# Designing a minibinder for anaphase-promoting complex subunit 2

The target is anaphase-promoting complex subunit 2 from Mesangiospermae.

Target sequence: MIDSSKTSVYGGSCEELLVGDEEGERCVASIEDQIRIEMTIYEKFIMGMLTNFGSMALDRIHNTLKMFCVADPTYDKSLQQLQSFLSGLVSEEKLELRDGMYFLKK

Starting binder sequence: HLYKVEGSGYKVKVYSIIKLSDDLIRIRMDVIDEDGYTIHVTNKFMFDPQNDAWLGASKVKDKNGILKFLFIKIEGLDSDEPIFRLQFNEINN

This is the structural model for those sequences.
Amino acid sequence: MIDSSKTSVYGGSCEELLVGDEEGERCVASIEDQIRIEMTIYEKFIMGMLTNFGSMALDRIHNTLKMFCVADPTYDKSLQQLQSFLSGLVSEEKLELRDGMYFLKK
Amino acid sequence: HLYKVEGSGYKVKVYSIIKLSDDLIRIRMDVIDEDGYTIHVTNKFMFDPQNDAWLGASKVKDKNGILKFLFIKIEGLDSDEPIFRLQFNEINN
């Protein structure tokens, strides 16, 4: 197991450890995977809301997420975090932003 | 009260509507498919003045046990003939 041997290079400590490449990667990947899964859930919710509402401003998307995404995961993002996320969706051509309103891009 | 869902074979049975604020209500309802499979929904609905409609969203399980978002849009809730629209979106993938 290459991870175990690299753990000693890694600082020689089991708490970093938790191991090696694979366990460390799993911890990091698990955290990143959890974040990606969480954001995918928010993305799908936002897409569904825009399908039904047609368009929504940033504040309204934020309030709708706060109202409806209350468990698994609980929505705890700031308005700025949401804006950054939506900007990413616009860059991916999943959304359009026009006159302060977000639209679903087909 | 039993309502047809526009554009589908679903029906909605409303048991209660409680006003929480001018733009927020809570509705207890059943969403019933053509085979009688029933999804129990108790959820907040928010008024959207741009579309003159109430919108609610819930996480539900379909008859195969698959988790989905169920979006419910209601136009004319205070009228003689409210219009209900439903949309199911998959949550995973």
């Amino acid at each position: 197991m290459i991870d175990s041997s690299k753990t000693s290079v890694y600082g020689g400590s089991c708490e970093e450890l938790l191991v090696g490449d694979e366990e460390g990667e799993r911890c990091v990947a698990s955290i990143e995977d959890q974040i990606r899964i969480e954001m995918t859930i928010y993305e799908k919710f936002i897409m569904g809301m825009l399908t039904n509402f047609g368009s929504m401003a940033l504040d309204r998307i934020h309030n709708t997420l706060k109202m409806f995404c209350v468990a698994d995961p609980t929505y705890d993002k700031s308005l700025q975090q949401l804006q950054s996320f939506l900007s990413g969706l616009v860059s991916e051509e999943k959304l359009e932003l026009r006159d302060g309103m977000y639209f679903l891009k087909k | 009260h039993l309502y047809k869902v526009e554009g589908s074979g679903y029906k909605v049975k409303v048991y209660s509507i409680i006003k929480l604020s001018d733009d927020l209500i809570r509705i207890r309802m059943d969403v019933i498919d053509e085979d009688g499979y029933t999804i129990h929904v108790t959820n907040k609905f928010m008024f959207d003045p741009q579309n003159d409609a109430w919108l609610g969203a819930s996480k539900v399980k379909d008859k195969n046990g698959i988790l989905k978002f169920l979006f419910i849009k209601i136009e004319g809730l205070d009228s003689d003939e409210p219009i209900f629209r439903l949309q199911f979106n998959e949550i995973n993938n």

All structures and outcomes described here are computed predictions, and none has been checked by experiment.

## The edge near the target's N52, F53 and R60

The first step changes K to R at position 73 of the binder. Relative to the starting design, this replacement is predicted to bind about the same. On strand 5, the lysine only grazes the target's N52, whereas the arginine forms a hydrogen bond to that residue's backbone. The binder's M46 and F69 also pick up contacts, but its D48 loses a salt bridge to the target's R60. Gains and losses may cancel, and the starting design is retained.

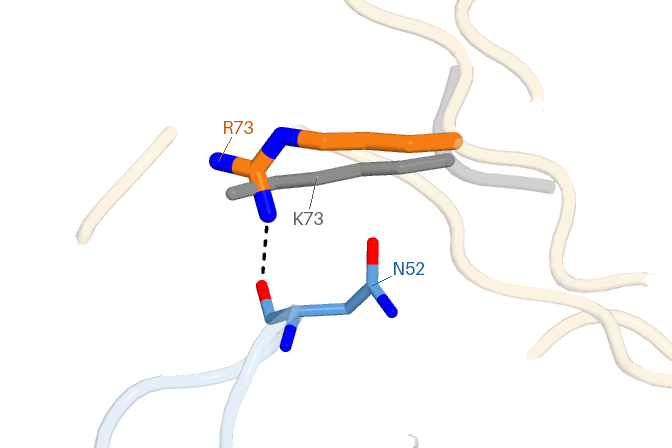
K to R at binder position 73 beside the target's N52, with the old side chain in gray, the new one in orange and the target in blue. Only one of the repeated predictions is pictured each time, with dashes for its possible hydrogen bonds; the text goes by what most predictions agree on, which may be fewer bonds.

The second step combines L to D at position 55 with K to R at position 73. Once both are in place, the binder is expected to hold the target about as before. On strand 4, D55 keeps the leucine's contact with the target's F53 and adds a salt bridge to its R60, while R73 lies against that phenylalanine and hydrogen-bonds to its backbone. The bridge from the binder's D48 disappears, so one ion pair seems merely to substitute for another. Neither replacement is kept at this point.

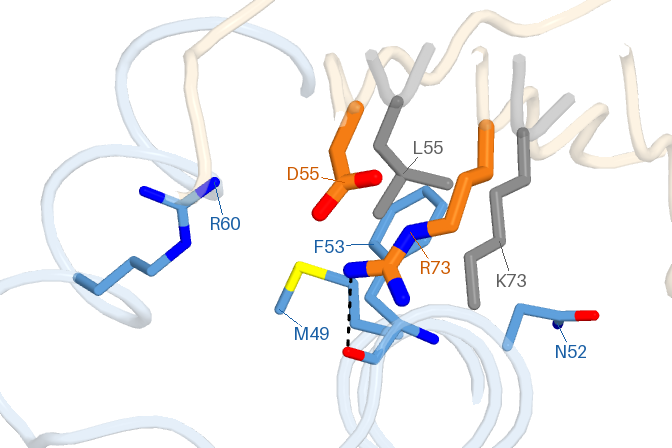
L to D at position 55 and K to R at position 73, with the target's M49, N52, F53 and R60.

## The helical face around the target's F45 and G48

The third step changes F to Y at position 71, K to Y at position 73 and Q to E at position 87. For this variant, predicted binding deteriorates, and it is discarded. No reliable bound arrangement emerges, so only the original contacts can be read. The binder's F71 lies across the target's F45, G48, M49 and N52, and its Q87 hydrogen-bonds to that asparagine. A hydroxyl or a charge may be costly near this largely nonpolar patch, although no replacement is isolated.

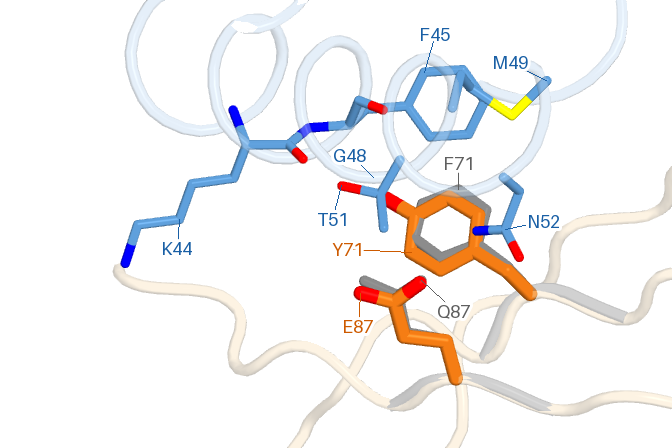
F to Y at position 71 and Q to E at position 87, laid onto the earlier design's pose near the target's F45, G48, M49 and N52.

The fourth step makes D to S at position 48, K to N at position 59 and N to I at position 92. The variant's computed affinity is seemingly lower than that of the best design so far, and it too is dropped. Its placement is uncertain, but each original residue makes a polar contact: D48 with the target's R60, K59 with the backbone of the target's A71 and D72, and N92, through its own backbone, with the target's K44. Serine lacks the charge and asparagine the reach of the residues they replace, which may explain the decline.

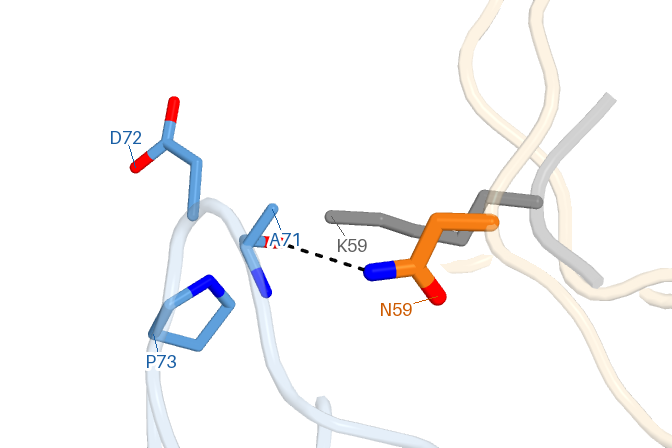
K to N at position 59, with the target's A71, D72 and P73.

The fifth step brings D to N at position 48, A to I at position 57 and F to Y at position 71. Relative to the best design so far, the variant is predicted to bind far worse. It has no dependable pose and is not kept. The binder's A57, on strand 4, ordinarily fits against the target's F45 and F68, where a branched side chain may lack room. The neutralized D48 and the added hydroxyl at position 71 could also contribute.

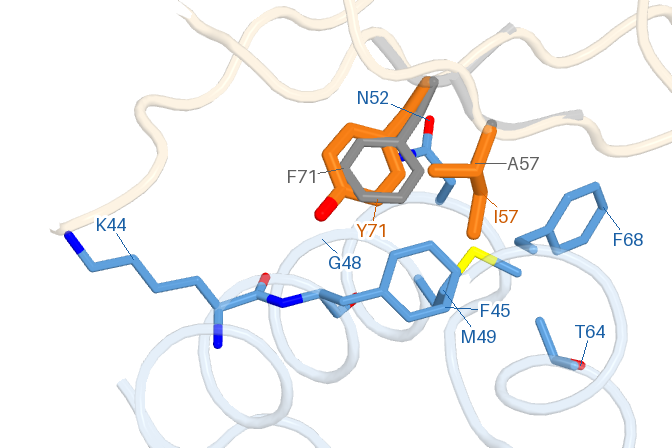
F to Y at position 71 and A to I at position 57, laid onto the earlier design's pose near the target's F45, G48, M49 and F68.

The sixth step joins L to D at position 55, F to W at position 69 and K to R at position 73. With these in place, the modelled binder holds the target more tightly, and all three are carried forward. D55 and R73 repeat their contacts from the second step, where they made little difference, so the tryptophan appears decisive in this background. F69 touches the target's I41, K44 and F45, whereas W69 rests against its F45 and C69. The binder's M46 also gains the target's N63 and F68, although its I91 leaves the target's I41 and the D48 bridge is again lost. The larger ring may seat the sheet more snugly.

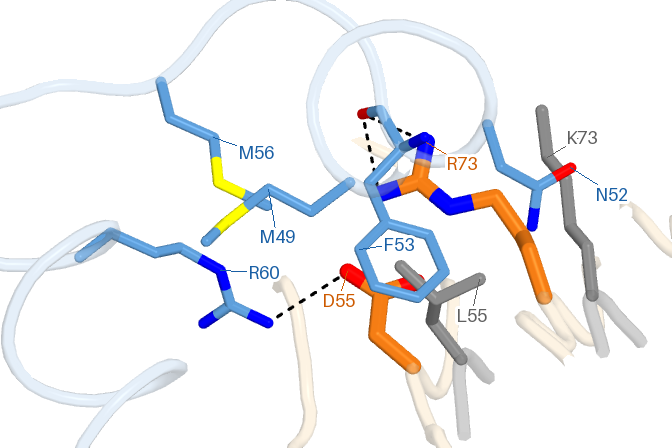
L to D at position 55 and K to R at position 73, with the target's N52, F53, M56 and R60.

The seventh step changes Q to L at position 87 and I to F at position 91. For this variant, predicted binding improves, making it the best design so far. On strand 6, leucine preserves the glutamine's contacts with the target's T51 and N52 and extends to G48. Glycine leaves an open patch on a helix, which a nonpolar side chain can plausibly cover. In the terminal loop, F91 reaches the target's I41, where isoleucine had no lasting contact. The binder's W69 and E90 also meet the target's K44, and its N89 meets the target's G48. The two replacements cannot be credited separately.

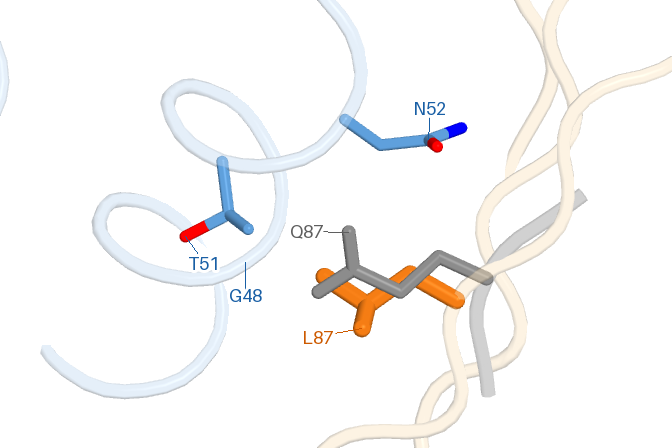
Q to L at position 87, with the target's G48, T51 and N52.

The eighth step makes F to W at position 71, L to I at position 86 and F to V at position 91. Predicted affinity is far lower than for the best design so far, which stands. W71 covers the same target residues as phenylalanine, by now including F53, but loses the hydrogen bond from its backbone to the target's N52. I86 gives up a faint contact with that asparagine, and V91 falls short of the target's I41. The binder's W69 and N89 also lose contacts, suggesting that the bulkier ring may lift the sheet.

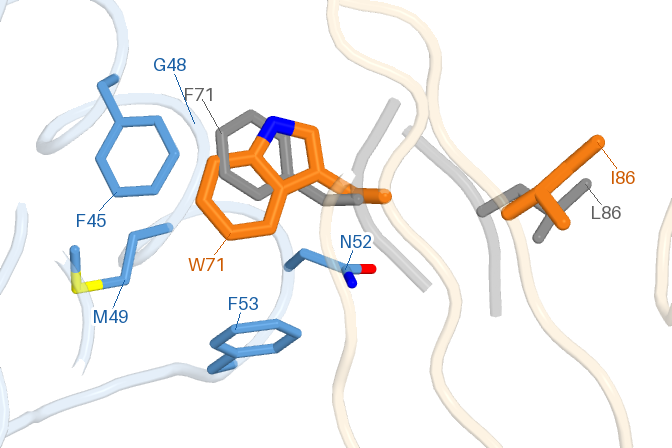
F to W at position 71 and L to I at position 86, with the target's F45, G48, M49, N52 and F53.

## The flank near the target's M67 and F68

The ninth step changes N to T at position 43. Relative to the best design so far, this replacement is predicted to bind better, and it is kept. Both residues only brush the target's F68, so the contacts do not explain the gain. Threonine generally suits β-strands better than asparagine and may steady the binder's strand 3.

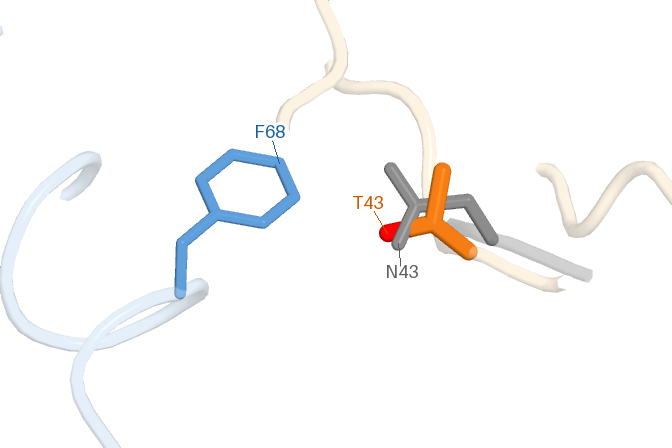
N to T at position 43, with the target's F68.

The tenth step combines L to A at position 24, F to M at position 47 and L to P at position 87. Once these are made, the binder is expected to hold the target far more loosely, so none is kept. A24, on strand 2, nearly loses the leucine's contact with the target's M67, while position 47 retains its backbone hydrogen bond to the target's R60. P87 keeps the target's N52 but uncovers G48 and T51. Proline also tends to disrupt strands, which may explain why the binder's M46, K59 and F71 lose interactions.

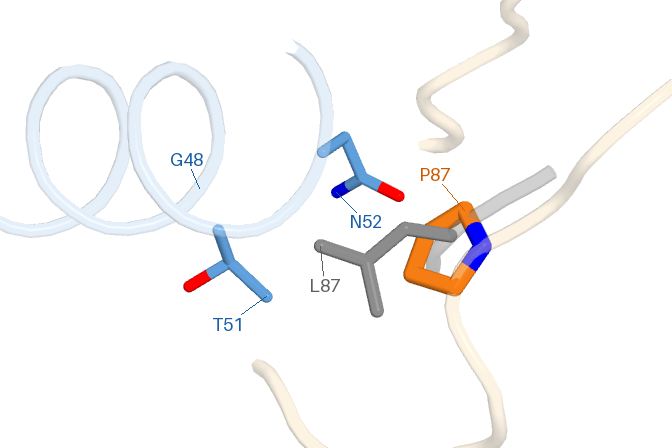
L to P at position 87, with the target's G48, T51 and N52.

The eleventh step changes L to F at position 24 and R to S at position 85. For this variant, computed binding deteriorates sharply, and it is set aside. Local contacts say little: F24 still meets the target's M67, and S85, like the arginine, skims its N52. Farther away, the binder's M46, N89 and F91 lose the target's F68, G48 and I41, respectively, which suggests a shift of the whole sheet.

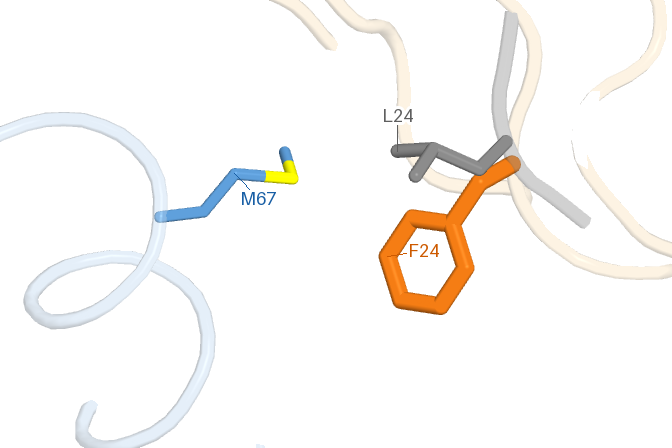
L to F at position 24, with the target's M67.

## The central strands and terminal loop

The twelfth step makes M to F at position 46, F to E at position 71 and N to R at position 93. Its predicted affinity is far below that of the best design so far, and it is discarded with no credible pose. The binder's M46 normally spreads over the target's R60, N63, T64, M67 and F68, a surface that a rigid ring may follow poorly. Glutamate puts a charge in place of the central phenylalanine, while N93 has only a marginal contact with the target's K44 to lose.

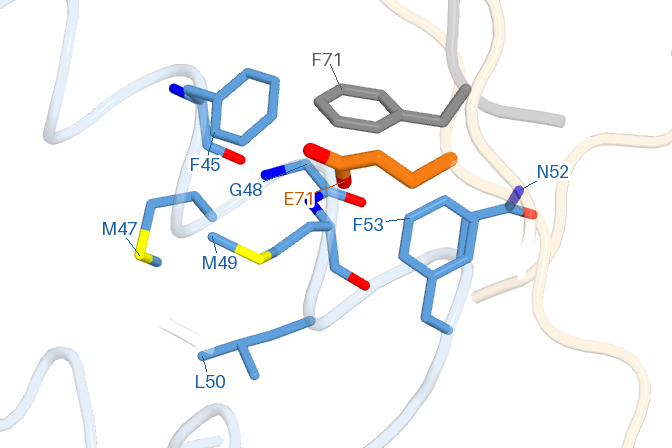
F to E at position 71, laid onto the earlier design's pose near the target's F45, G48, M49, N52 and F53.

The thirteenth step brings V to I at position 14, S to A at position 58 and F to I at position 91. Relative to the best design so far, the variant is predicted to bind better, and all three replacements are carried forward. Positions 14 and 58 have no persistent target contact before or after, and the restored I91 only grazes the target's I41 and K44. The binder's W69 gains the target's F68 and the backbone of R85 bonds to the target's N52, while N89 leaves the target's G48. The benefit may arise indirectly within the binder, and a ring at position 91 appears dispensable.

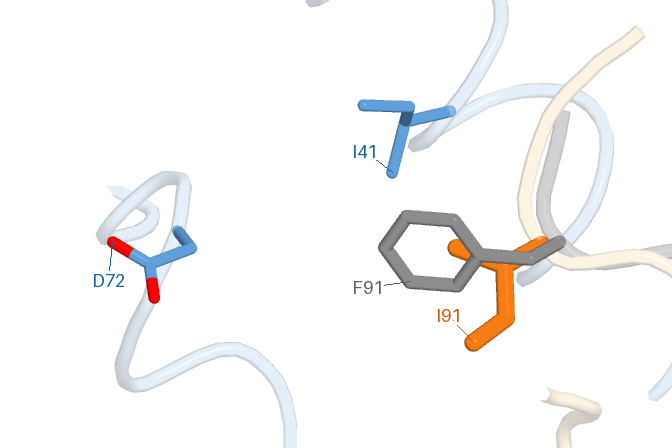
F to I at position 91, with the target's I41 and D72.

The fourteenth step changes only F to E at position 71. With this replacement, the binder is expected to hold the target far more loosely, and phenylalanine stays. No reliable complex is obtained. Glutamate presumably cannot replace the ring's cover of the target's F45, G48, M49, N52 and F53, and burying its charge would be costly. This replacement alone could account for the result of the twelfth step.

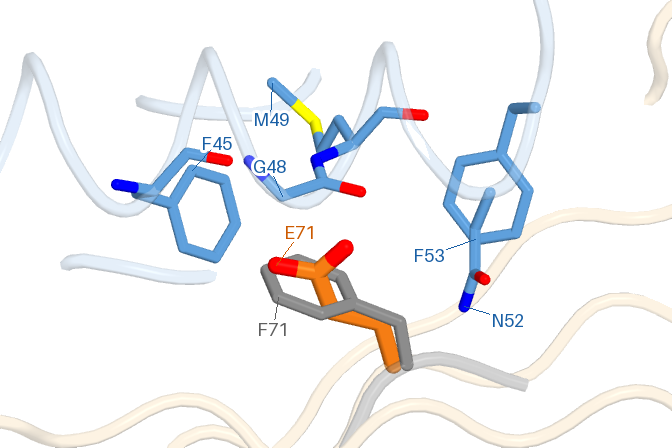
F to E at position 71, with the target's F45, G48, M49, N52 and F53.

The fifteenth step makes K to R at position 44, F to V at position 47 and L to A at position 87. For this variant, predicted binding deteriorates greatly, and it is not kept. The binder's R44 still lies against the target's M67, V47 preserves the backbone bond to the target's R60, and M46 gains contact with that arginine. A87, like proline earlier, abandons the target's G48 and T51. That loss is a plausible cause, although both variants also remove the binder's F47.

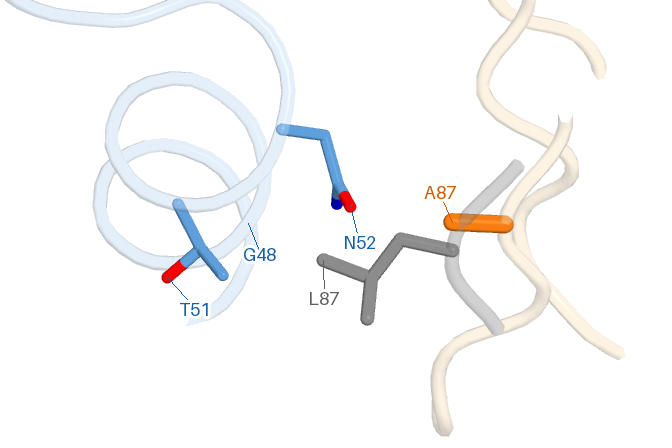
L to A at position 87, with the target's G48, T51 and N52.

The sixteenth step combines K to W at position 44, G to M at position 56 and R to L at position 85. Modelled affinity is far lower than for the best design so far, so the variant is dropped. Its position on the target is unresolved. Originally, the binder's K44 rests on the target's M67, its G56 sits close to the target's F53 and F68, and the backbone of R85 bonds to the target's N52. Added bulk at positions 44 and 56 may prevent a close approach.

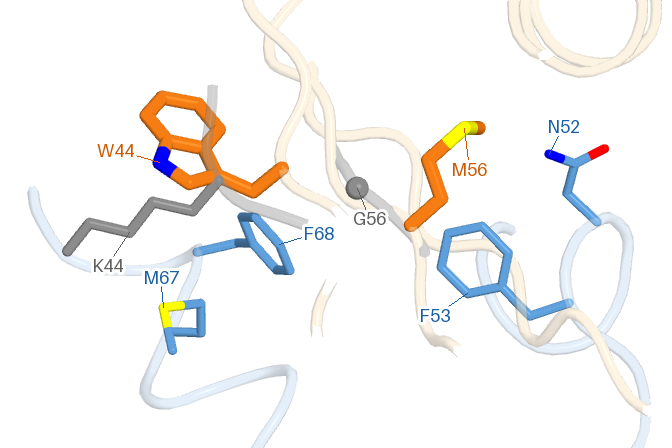
K to W at position 44 and G to M at position 56, laid onto the earlier design's pose near the target's N52, F53, M67 and F68.

The seventeenth step changes F to L at position 71 and N to M at position 92. Relative to the best design so far, the variant is predicted to bind far worse. It cannot be placed with confidence and is discarded. Leucine is nonpolar but lacks a broad, flat face, so shape may matter at position 71 as well as hydrophobicity. Replacing N92, which touches the target's I41, could share responsibility.

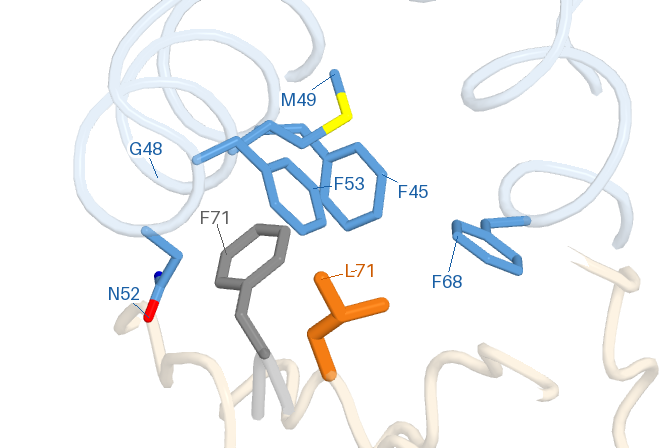
F to L at position 71, with the target's F45, G48, M49, N52, F53 and F68.

The eighteenth step makes Y to F at position 15, D to L at position 55 and A to V at position 57. Once these are introduced, the binder is expected to hold the target far more loosely, and none is retained. The bound arrangement is again uncertain. Y15 has no regular target contact, and L55 forfeits the salt bridge to the target's R60, although the starting design accommodates that leucine. Suspicion therefore falls on V57, which, like isoleucine earlier, may crowd the target's F45 and F68.

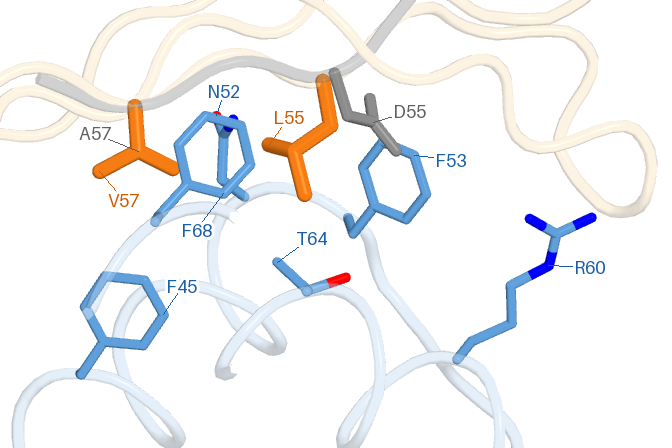
D to L at position 55 and A to V at position 57, with the target's F45, F53, R60 and F68.

## The interface as a whole

The best design overall comes from the thirteenth step. It has a confidently modelled interface and is predicted to bind far better than the starting design. It carries I14, T43, D55, A58, W69, R73 and L87, with position 91 back at isoleucine.

Final binder sequence: HLYKVEGSGYKVKIYSIIKLSDDLIRIRMDVIDEDGYTIHVTTKFMFDPQNDAWDGAAKVKDKNGILKWLFIRIEGLDSDEPIFRLLFNEINN

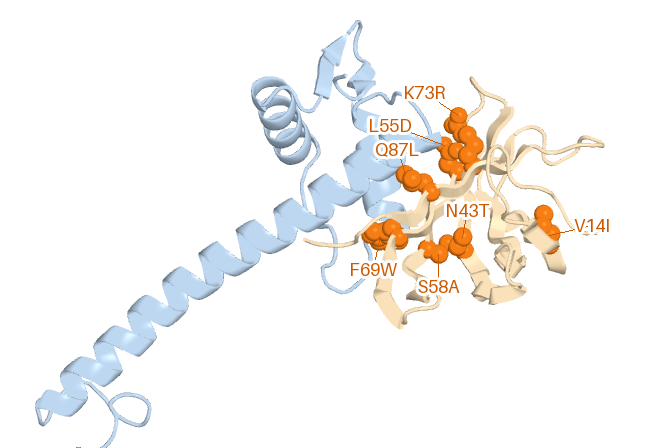
The final complex, with the target in pale blue, the binder in pale orange and side chains that differ from the start as orange spheres.

The predictions favor a binder whose sheet lies closely against the target's helices. At its center, F71 covers the target's F45, G48, M49, N52 and F53, and W69 meets the target's F45 and F68. L87 covers the target's G48 and T51, while the flexible M46, together with L24 and K44, surrounds the target's M67. At the edges, the binder's D55 pairs with the target's R60, and its R73 and K59 reach the target's backbone, although D55 and R73 bring no clear predicted gain by themselves. Threonine is favored at position 43, possibly for the strand's sake.

The predictions argue most firmly against glutamate at position 71, and every variant with tyrosine, tryptophan or leucine there also fares worse. With less certainty, since these replacements come in combinations, they favor keeping L24, F47 and R85, leaving positions 56 and 57 small, and avoiding proline or alanine at position 87.